# Side-chain changes in a minibinder against an IS200/IS605 family transposase

An arginine stood out at the binding site on this bacterial IS200/IS605 family transposase, placing a positive charge on a strand beside the largely hydrophobic face of a helix. The binder was a 94-residue miniprotein. All structures and effects on binding were computed, not measured.

Target sequence: MSETLSGAHTRWNIRYHLVWIVKYRKDLLFWPGVSECFCEVVRGIGERYGWVIDTMATDGNHVHVFMGAPPWYSPAEVVKVIKSLTAREIFRRFPQVKRELWGGEFWGDGYDVRTVGSEVTTAVIREYIKKQGQETQHKSYEQLRLF

Starting binder: QSNEAKQFQIKEKLKELIELIQKNGATKEEVEKIKELAKKQSESKDKREKIEIAVQIFLLALSYLKKSPKFNMKIFNELLDLAEQVEALINAMQ

A model of the two together, with the target as the first chain:
Amino acid sequence: MSETLSGAHTRWNIRYHLVWIVKYRKDLLFWPGVSECFCEVVRGIGERYGWVIDTMATDGNHVHVFMGAPPWYSPAEVVKVIKSLTAREIFRRFPQVKRELWGGEFWGDGYDVRTVGSEVTTAVIREYIKKQGQETQHKSYEQLRLF
Amino acid sequence: QSNEAKQFQIKEKLKELIELIQKNGATKEEVEKIKELAKKQSESKDKREKIEIAVQIFLLALSYLKKSPKFNMKIFNELLDLAEQVEALINAMQ
């Protein structure tokens, strides 16, 4: 029944705008491939856990994730899963980032969260995050041009 | 209470929005565009249309605010708070 859902989200999902930072505010998400890796892992988490990843972007040291999850996952649990699995894969693919991260943590402590149920705020958040993603892609492309 | 009272409150929230974008470098032309849409919103008799116009207003306001070097999460959250309040007032109309 639920596996055949026409809509990407269920009626009980709570939607969140989640924001957190890289440890020490390092601009490691501008390093080639790191932001793409983050986004890849988050999409995989969404598929695995049945969370609906609406929009996401990075800006060098911050991540923005707009997503829905069932009410039996707290925002803290959602962020913990995403931080854990993204950090693990980023360290595996880009071990060079560890030189900037002497405590063995990729992400800073804590996060910011806003529960989102309004149509106007949803539209504003989606547009903001999409433009952040476009800006991040431009910076990554220009950084690659140095080669 | 009344739709007229709710519309007055919406107008006051949109004045706060205009003040926010003005403080963050919006041009006179950009402010006039928001005022034009605010007038269309107030003249609409249809809740669905009022919400759609509000989306247009707040998307434009976002684009004007993002140009400012002062733009940050605090200003973004102020924008979202105004958007929520305007939508709540529209939804409360009969």

At the start, the binder's third and fourth helices lay against the target helix spanning E119 to K131. Binder residues D81 and E84 formed salt bridges with the arginine, target R114.

## Round 1: F76L and N77A

In the binder's fourth helix, F76 rested against target H17, V124, I125 and Y128, while N77 grazed R114. The variant ranked far worse than the starting design, which remained the current lead. No reliable complex was modelled, and the effects of the two smaller side chains could not be separated.

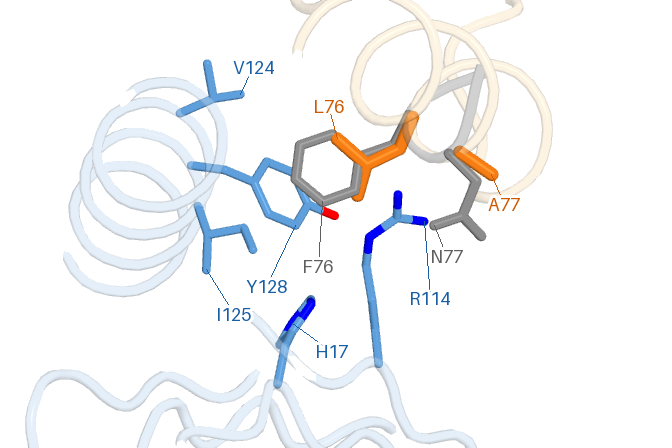
F76L and N77A overlaid on the earlier pose near target H17, R114 and Y128, with old side chains gray, new ones orange and target residues blue. Each close-up shows one of several predicted models, with close polar atoms joined by dashes; the discussion ignores those that don't recur across predictions.

## Round 2: V55I

Binder V55, in the third helix, touched target V120. Predicted affinity was essentially unchanged with isoleucine, and the change was not kept. I55 also reached target A123, and binder N77 gained a hydrogen bond to R114, but these contacts brought no evident benefit.

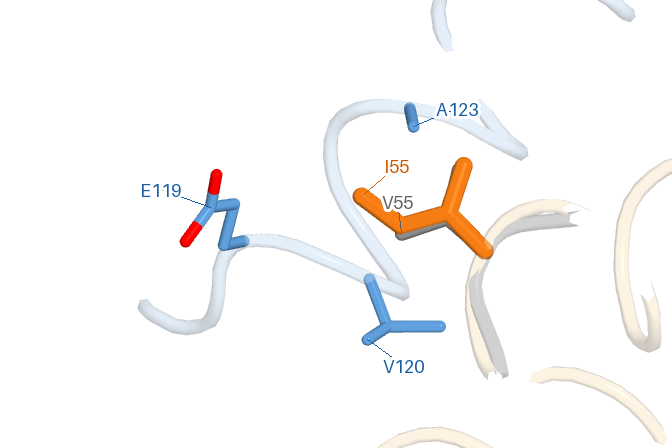
V55I beside target E119, V120 and A123.

## Round 3: L80D and D81H

Binder L80 sat among target R114, T121, V124 and I125, and its fourth-helix neighbor D81 paired with R114. The changes were predicted to destabilize the complex severely and were dropped. No dependable pose emerged. Burying a carboxylate among nonpolar groups and removing a salt bridge were both plausible costs.

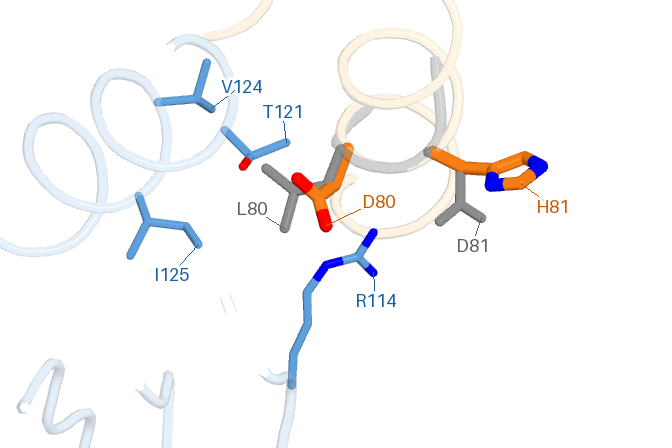
L80D and D81H overlaid on the earlier pose near target R114, T121, V124 and I125.

## Round 4: L62E

From the binder's third helix, L62 contacted target V124, E127 and Y128. Predicted affinity increased, and the variant became the current lead. E62 left E127, stayed against V124 and Y128, and hydrogen-bonded to the Y128 backbone. Binder L80 also gained a backbone hydrogen bond to R114. Glutamate probably suited this spot because its methylene groups could pack while its tip made a polar contact.

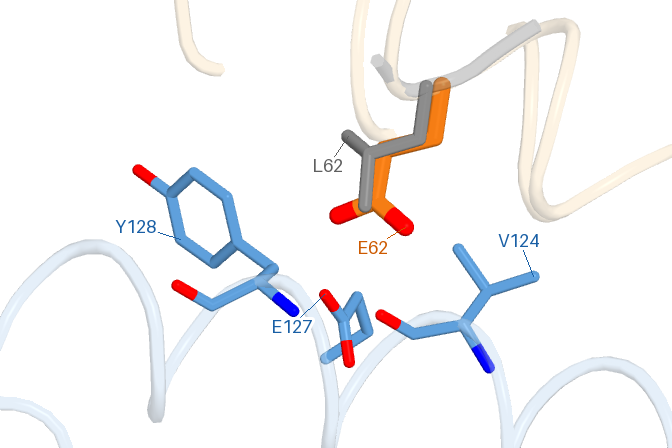
L62E beside target V124, E127 and Y128.

## Round 5: L59K and F76L

Binder L59, in the third helix, lay against target V124 and E127, while F76 met V124, I125 and Y128. The pair ranked better, and both changes were carried forward.

K59 touched target A123 and E127, and L76 retained only Y128. Binder E62 gained a salt bridge to K131, K66 reached K131, and M73 reached H17, although the hydrogen bonds from round 4 disappeared. Lysine near the acidic E127 may have helped, but neither change was isolated. Since F76L also featured in round 1, its outcome appeared to depend on the accompanying residues.

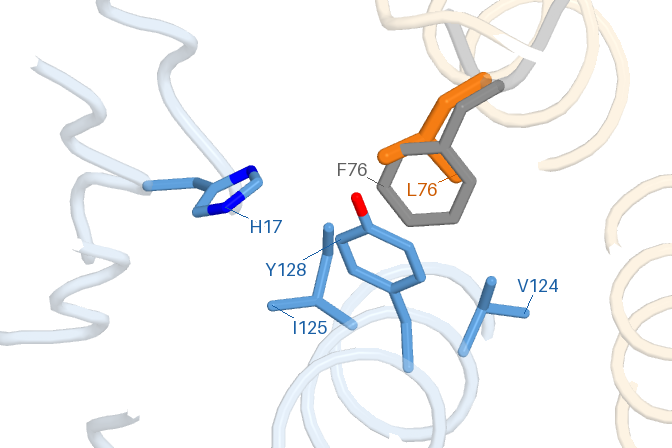
F76L beside target H17, V124, I125 and Y128.

## Round 6: A54V and L80R

Binder A54, in the third helix, only brushed target V120, whereas L80 nestled against R114, T121, V124 and I125. The variant was expected to be a much weaker binder and was discarded. It had no reliable pose. An arginine in a nonpolar patch beside R114 was a likely liability, though the bulkier valine may have contributed.

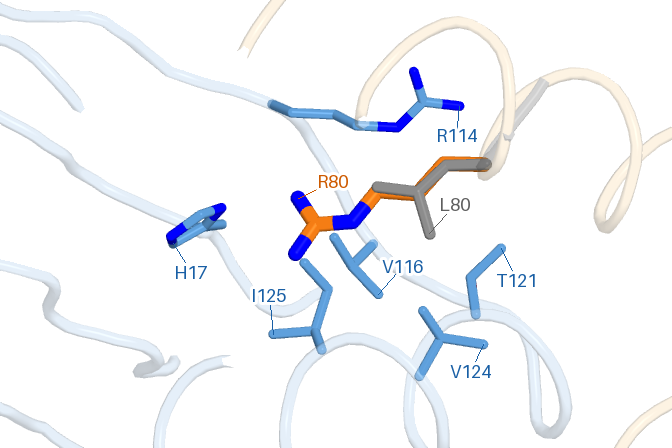
L80R overlaid on the earlier pose near target R114, T121, V124 and I125.

## Round 7: L80V and E87P

Binder L80 occupied the same patch. Farther along the fourth helix, E87 hydrogen-bonded to target S118 and the backbone of E119 and V120. Predicted affinity decreased sharply, and the current lead stood. The complex could not be modelled with confidence. Valine may have underfilled the patch, while proline could not make those hydrogen bonds and may have distorted the helix.

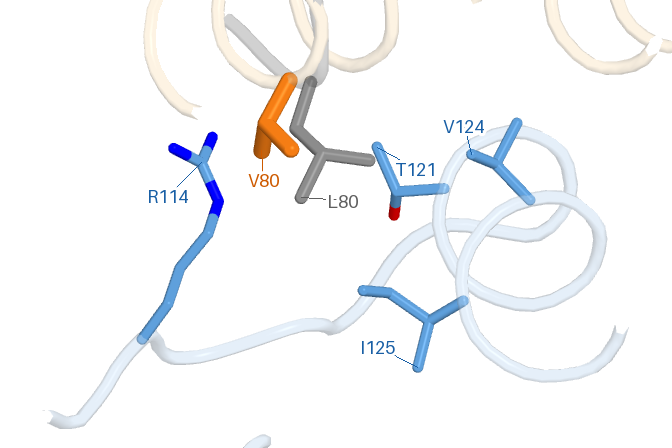
L80V overlaid on the earlier pose near target R114, T121, V124 and I125.

## Round 8: A54R and A83E

Both binder alanines lay by target V120, A54 marginally and A83, in the fourth helix, more closely. Their replacement ranked far worse and was not retained. No trustworthy pose resulted, perhaps because long, charged side chains fitted poorly around the nonpolar V120.

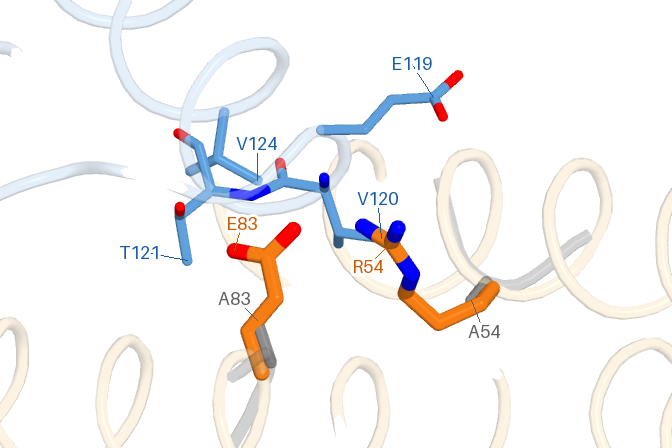
A54R and A83E overlaid on the earlier pose near target E119, V120, T121 and V124.

## Round 9: V55I and K66D

Binder V55 touched target V120, and the loop residue K66 contacted Y128 and K131 and hydrogen-bonded to Q132. Together the changes were predicted to stabilize the complex, and this variant became the current lead.

I55 met target E119 and V120, D66 made no lasting contact, and binder E52 came near the like-charged E119. V55I alone had been neutral in an earlier background, which pointed to K66D or the combination. Removing a positive charge near target K131 may have helped, but the contacts did not clearly explain the gain.

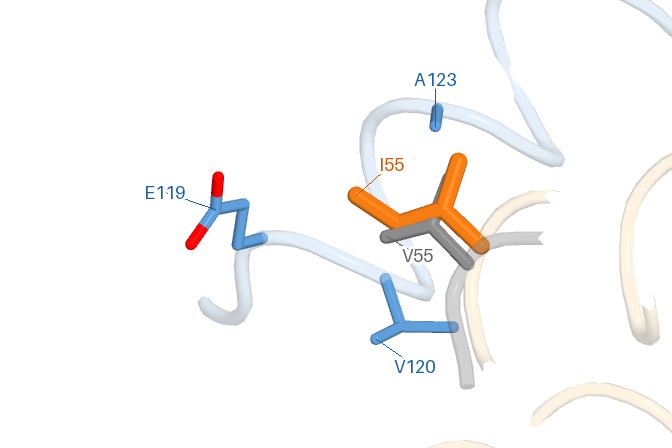
V55I beside target E119, V120 and A123.

## Round 10: L76D and E87R

Binder L76 leaned on target Y128, and E87 held its hydrogen bonds to S118, E119 and V120. A large decrease in predicted affinity left the current lead in place. No reliable pose was found. Arginine could not take over glutamate's role as a hydrogen-bond acceptor, and aspartate was probably a poor packing partner for the tyrosine ring.

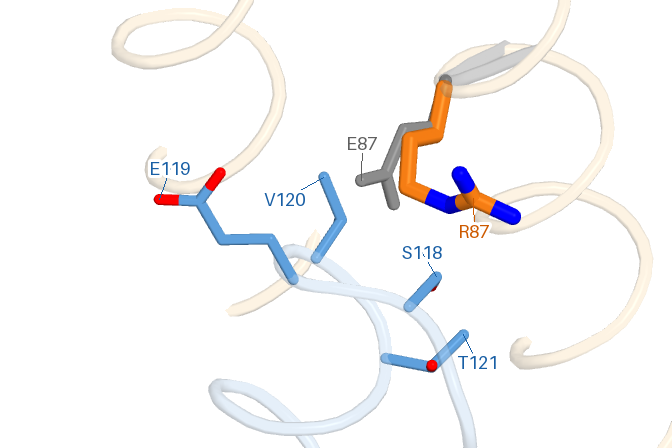
E87R overlaid on the earlier pose near target S118, E119, V120 and T121.

## Round 11: K70S and M73H

The binder's loop residue K70 had no persistent target contact, while M73, in the fourth helix, lay on target strand residues H17 and V19. This variant ranked worse and was set aside. S70 likewise made no lasting contact, and H73 kept only V19. The flexible methionine may have fitted the strand better than a rigid, polar ring, although an effect of K70S remained possible.

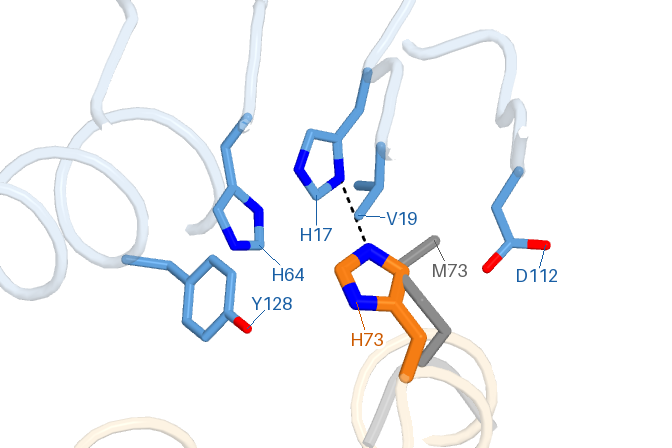
M73H beside target H17, V19, H64, D112 and Y128.

## Round 12: R48Q and L80V

Binder R48, in the third helix, formed a salt bridge with target E119, and L80 contacted R114, T121, V124 and I125. Much weaker binding was predicted, so neither change was kept. The model gave no dependable pose. Both L80V variants had now fared badly, consistent with a need for leucine's reach, but each also removed a polar contact elsewhere.

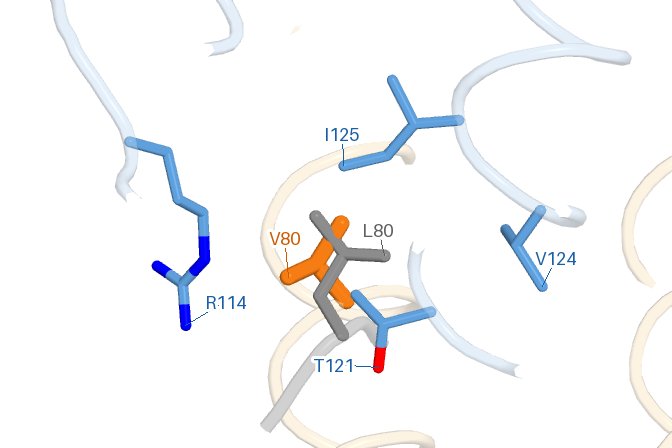
L80V beside target R114, T121, V124 and I125.

## Round 13: I51K and N77R

Binder I51, in the third helix, skimmed target E119 and V120, and N77 had a backbone hydrogen bond with R114. The pair ranked far worse than the current lead and was dropped.

K51 nevertheless formed a salt bridge with target E119, and R77 formed one with D112. R77 also approached the positive R114, binder E62 neared the negative E127, and I55 lost E119. Repulsion and the cost of stripping water from charges may have outweighed the new pairings.

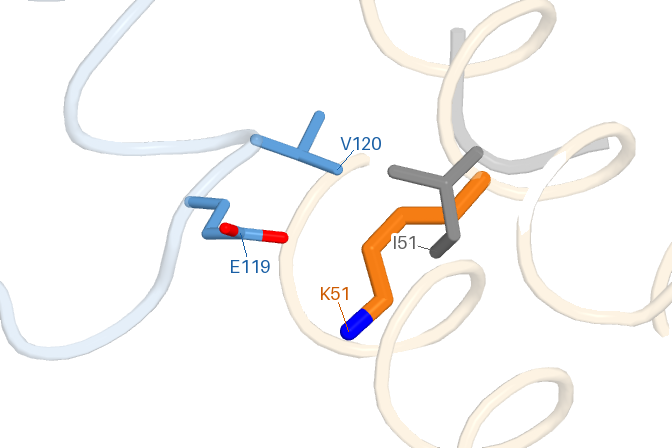
I51K beside target E119 and V120.

## Round 14: F71W and E87A

In the current lead, the loop residue F71 rested on target V19, H62 and H64, while E87 bonded to S118 and the adjoining backbone. The changes were predicted to destabilize the complex greatly and were rejected. The binder shifted, with W71 lying on target Y128, A87 touching only V120, and M73 leaving H17. The larger ring, the missing hydrogen bonds or both could have been responsible.

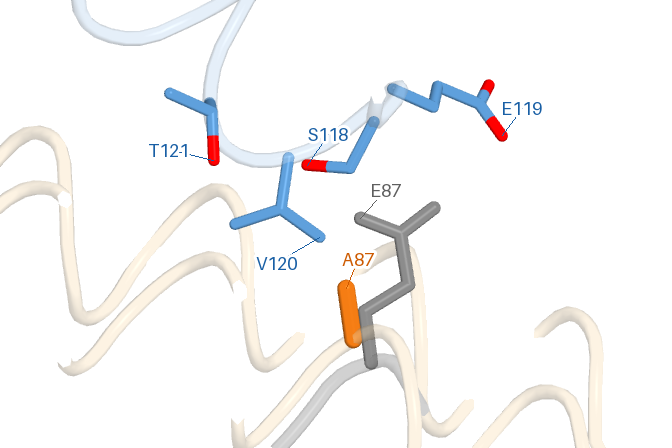
E87A beside target S118, E119, V120 and T121.

## Round 15: L79M and E84Q

In the binder's fourth helix, L79 scarcely reached target V124, while E84 paired with R114 and touched T121. Predicted affinity decreased steeply, and the current lead was retained. M79 remained marginal, and Q84 made a hydrogen bond to R114 in place of the salt bridge. The lost charge seemed the likelier cause, though it was not tested alone.

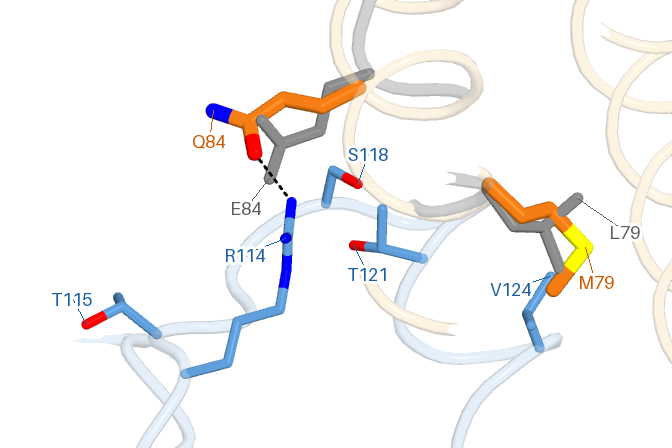
L79M and E84Q beside target R114, T121 and V124.

## Round 16: F58Y

Binder F58, in the third helix, pressed against target V120. With tyrosine, the design was expected to be a far weaker binder and was not kept. No reliable pose remained. The only addition was a hydroxyl, which suggested that the ring's surroundings had no room or no polar partner for it.

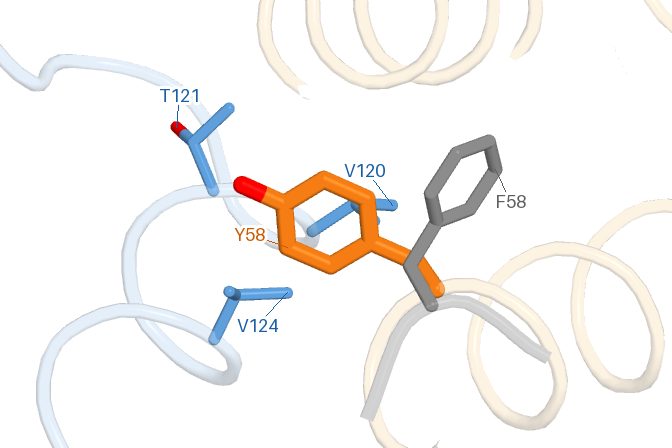
F58Y overlaid on the earlier pose near target V120, T121 and V124.

## Round 17: E87L

Binder E87 hydrogen-bonded to target S118 and the backbone of E119 and V120, despite the nearby negative charge of E119. Leucine ranked far worse and was discarded. The complex could not be placed with confidence. Glutamate probably capped the exposed backbone amides at the start of the target helix, which none of its tested replacements could do.

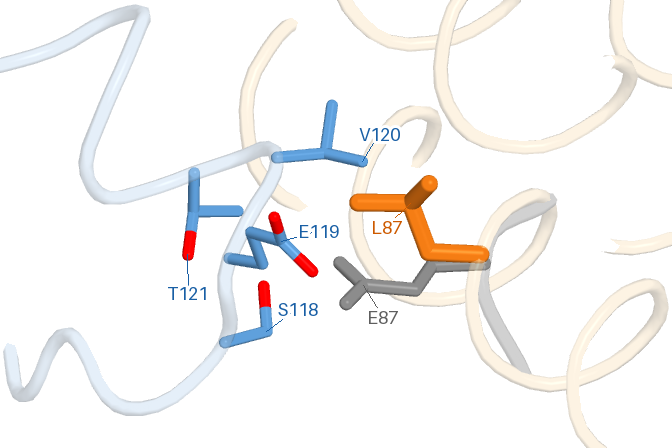
E87L overlaid on the earlier pose near target S118, E119, V120 and T121.

## V55I, L59K, L62E, K66D and F76L combined

The best design was the round 9 variant, which carried these five changes. It ranked far better than the start, and its interface was predicted with confidence.

Final binder: QSNEAKQFQIKEKLKELIELIQKNGATKEEVEKIKELAKKQSESKDKREKIEIAIQIFKLAESYLDKSPKFNMKILNELLDLAEQVEALINAMQ

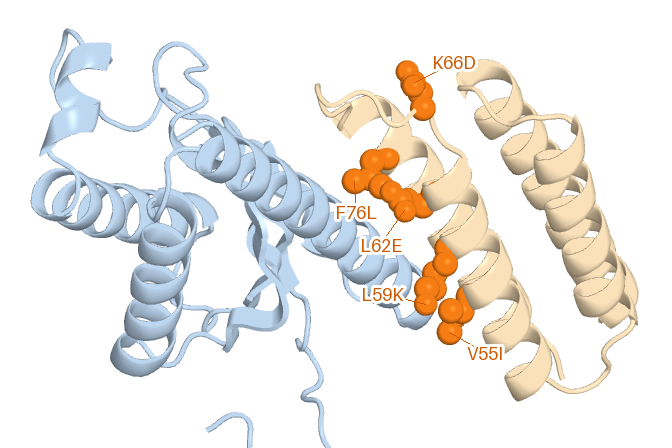
The final complex, with the target pale blue, the binder pale orange and side chains that differ from the start as orange spheres.

The predictions favored a nonpolar center on the binder: L80 against target T121, V124 and I125, with F58, an aliphatic residue at 55 and small residues at 54 and 83 around V120. Binder F71 and M73 extended this surface onto the target strands, and L76 met Y128.

Around that center, they favored acidic binder side chains: E87 at the start of the target helix, D81 and E84 at R114, and E62 near K131. The basic R48 and K59 faced target E119 and E127.

The clearest changes to avoid were F58Y and E87L, each tested alone. Paired changes also argued against shortening or charging binder position 80, neutralizing E84, or adding positive charge near target R114, even where new salt bridges were predicted.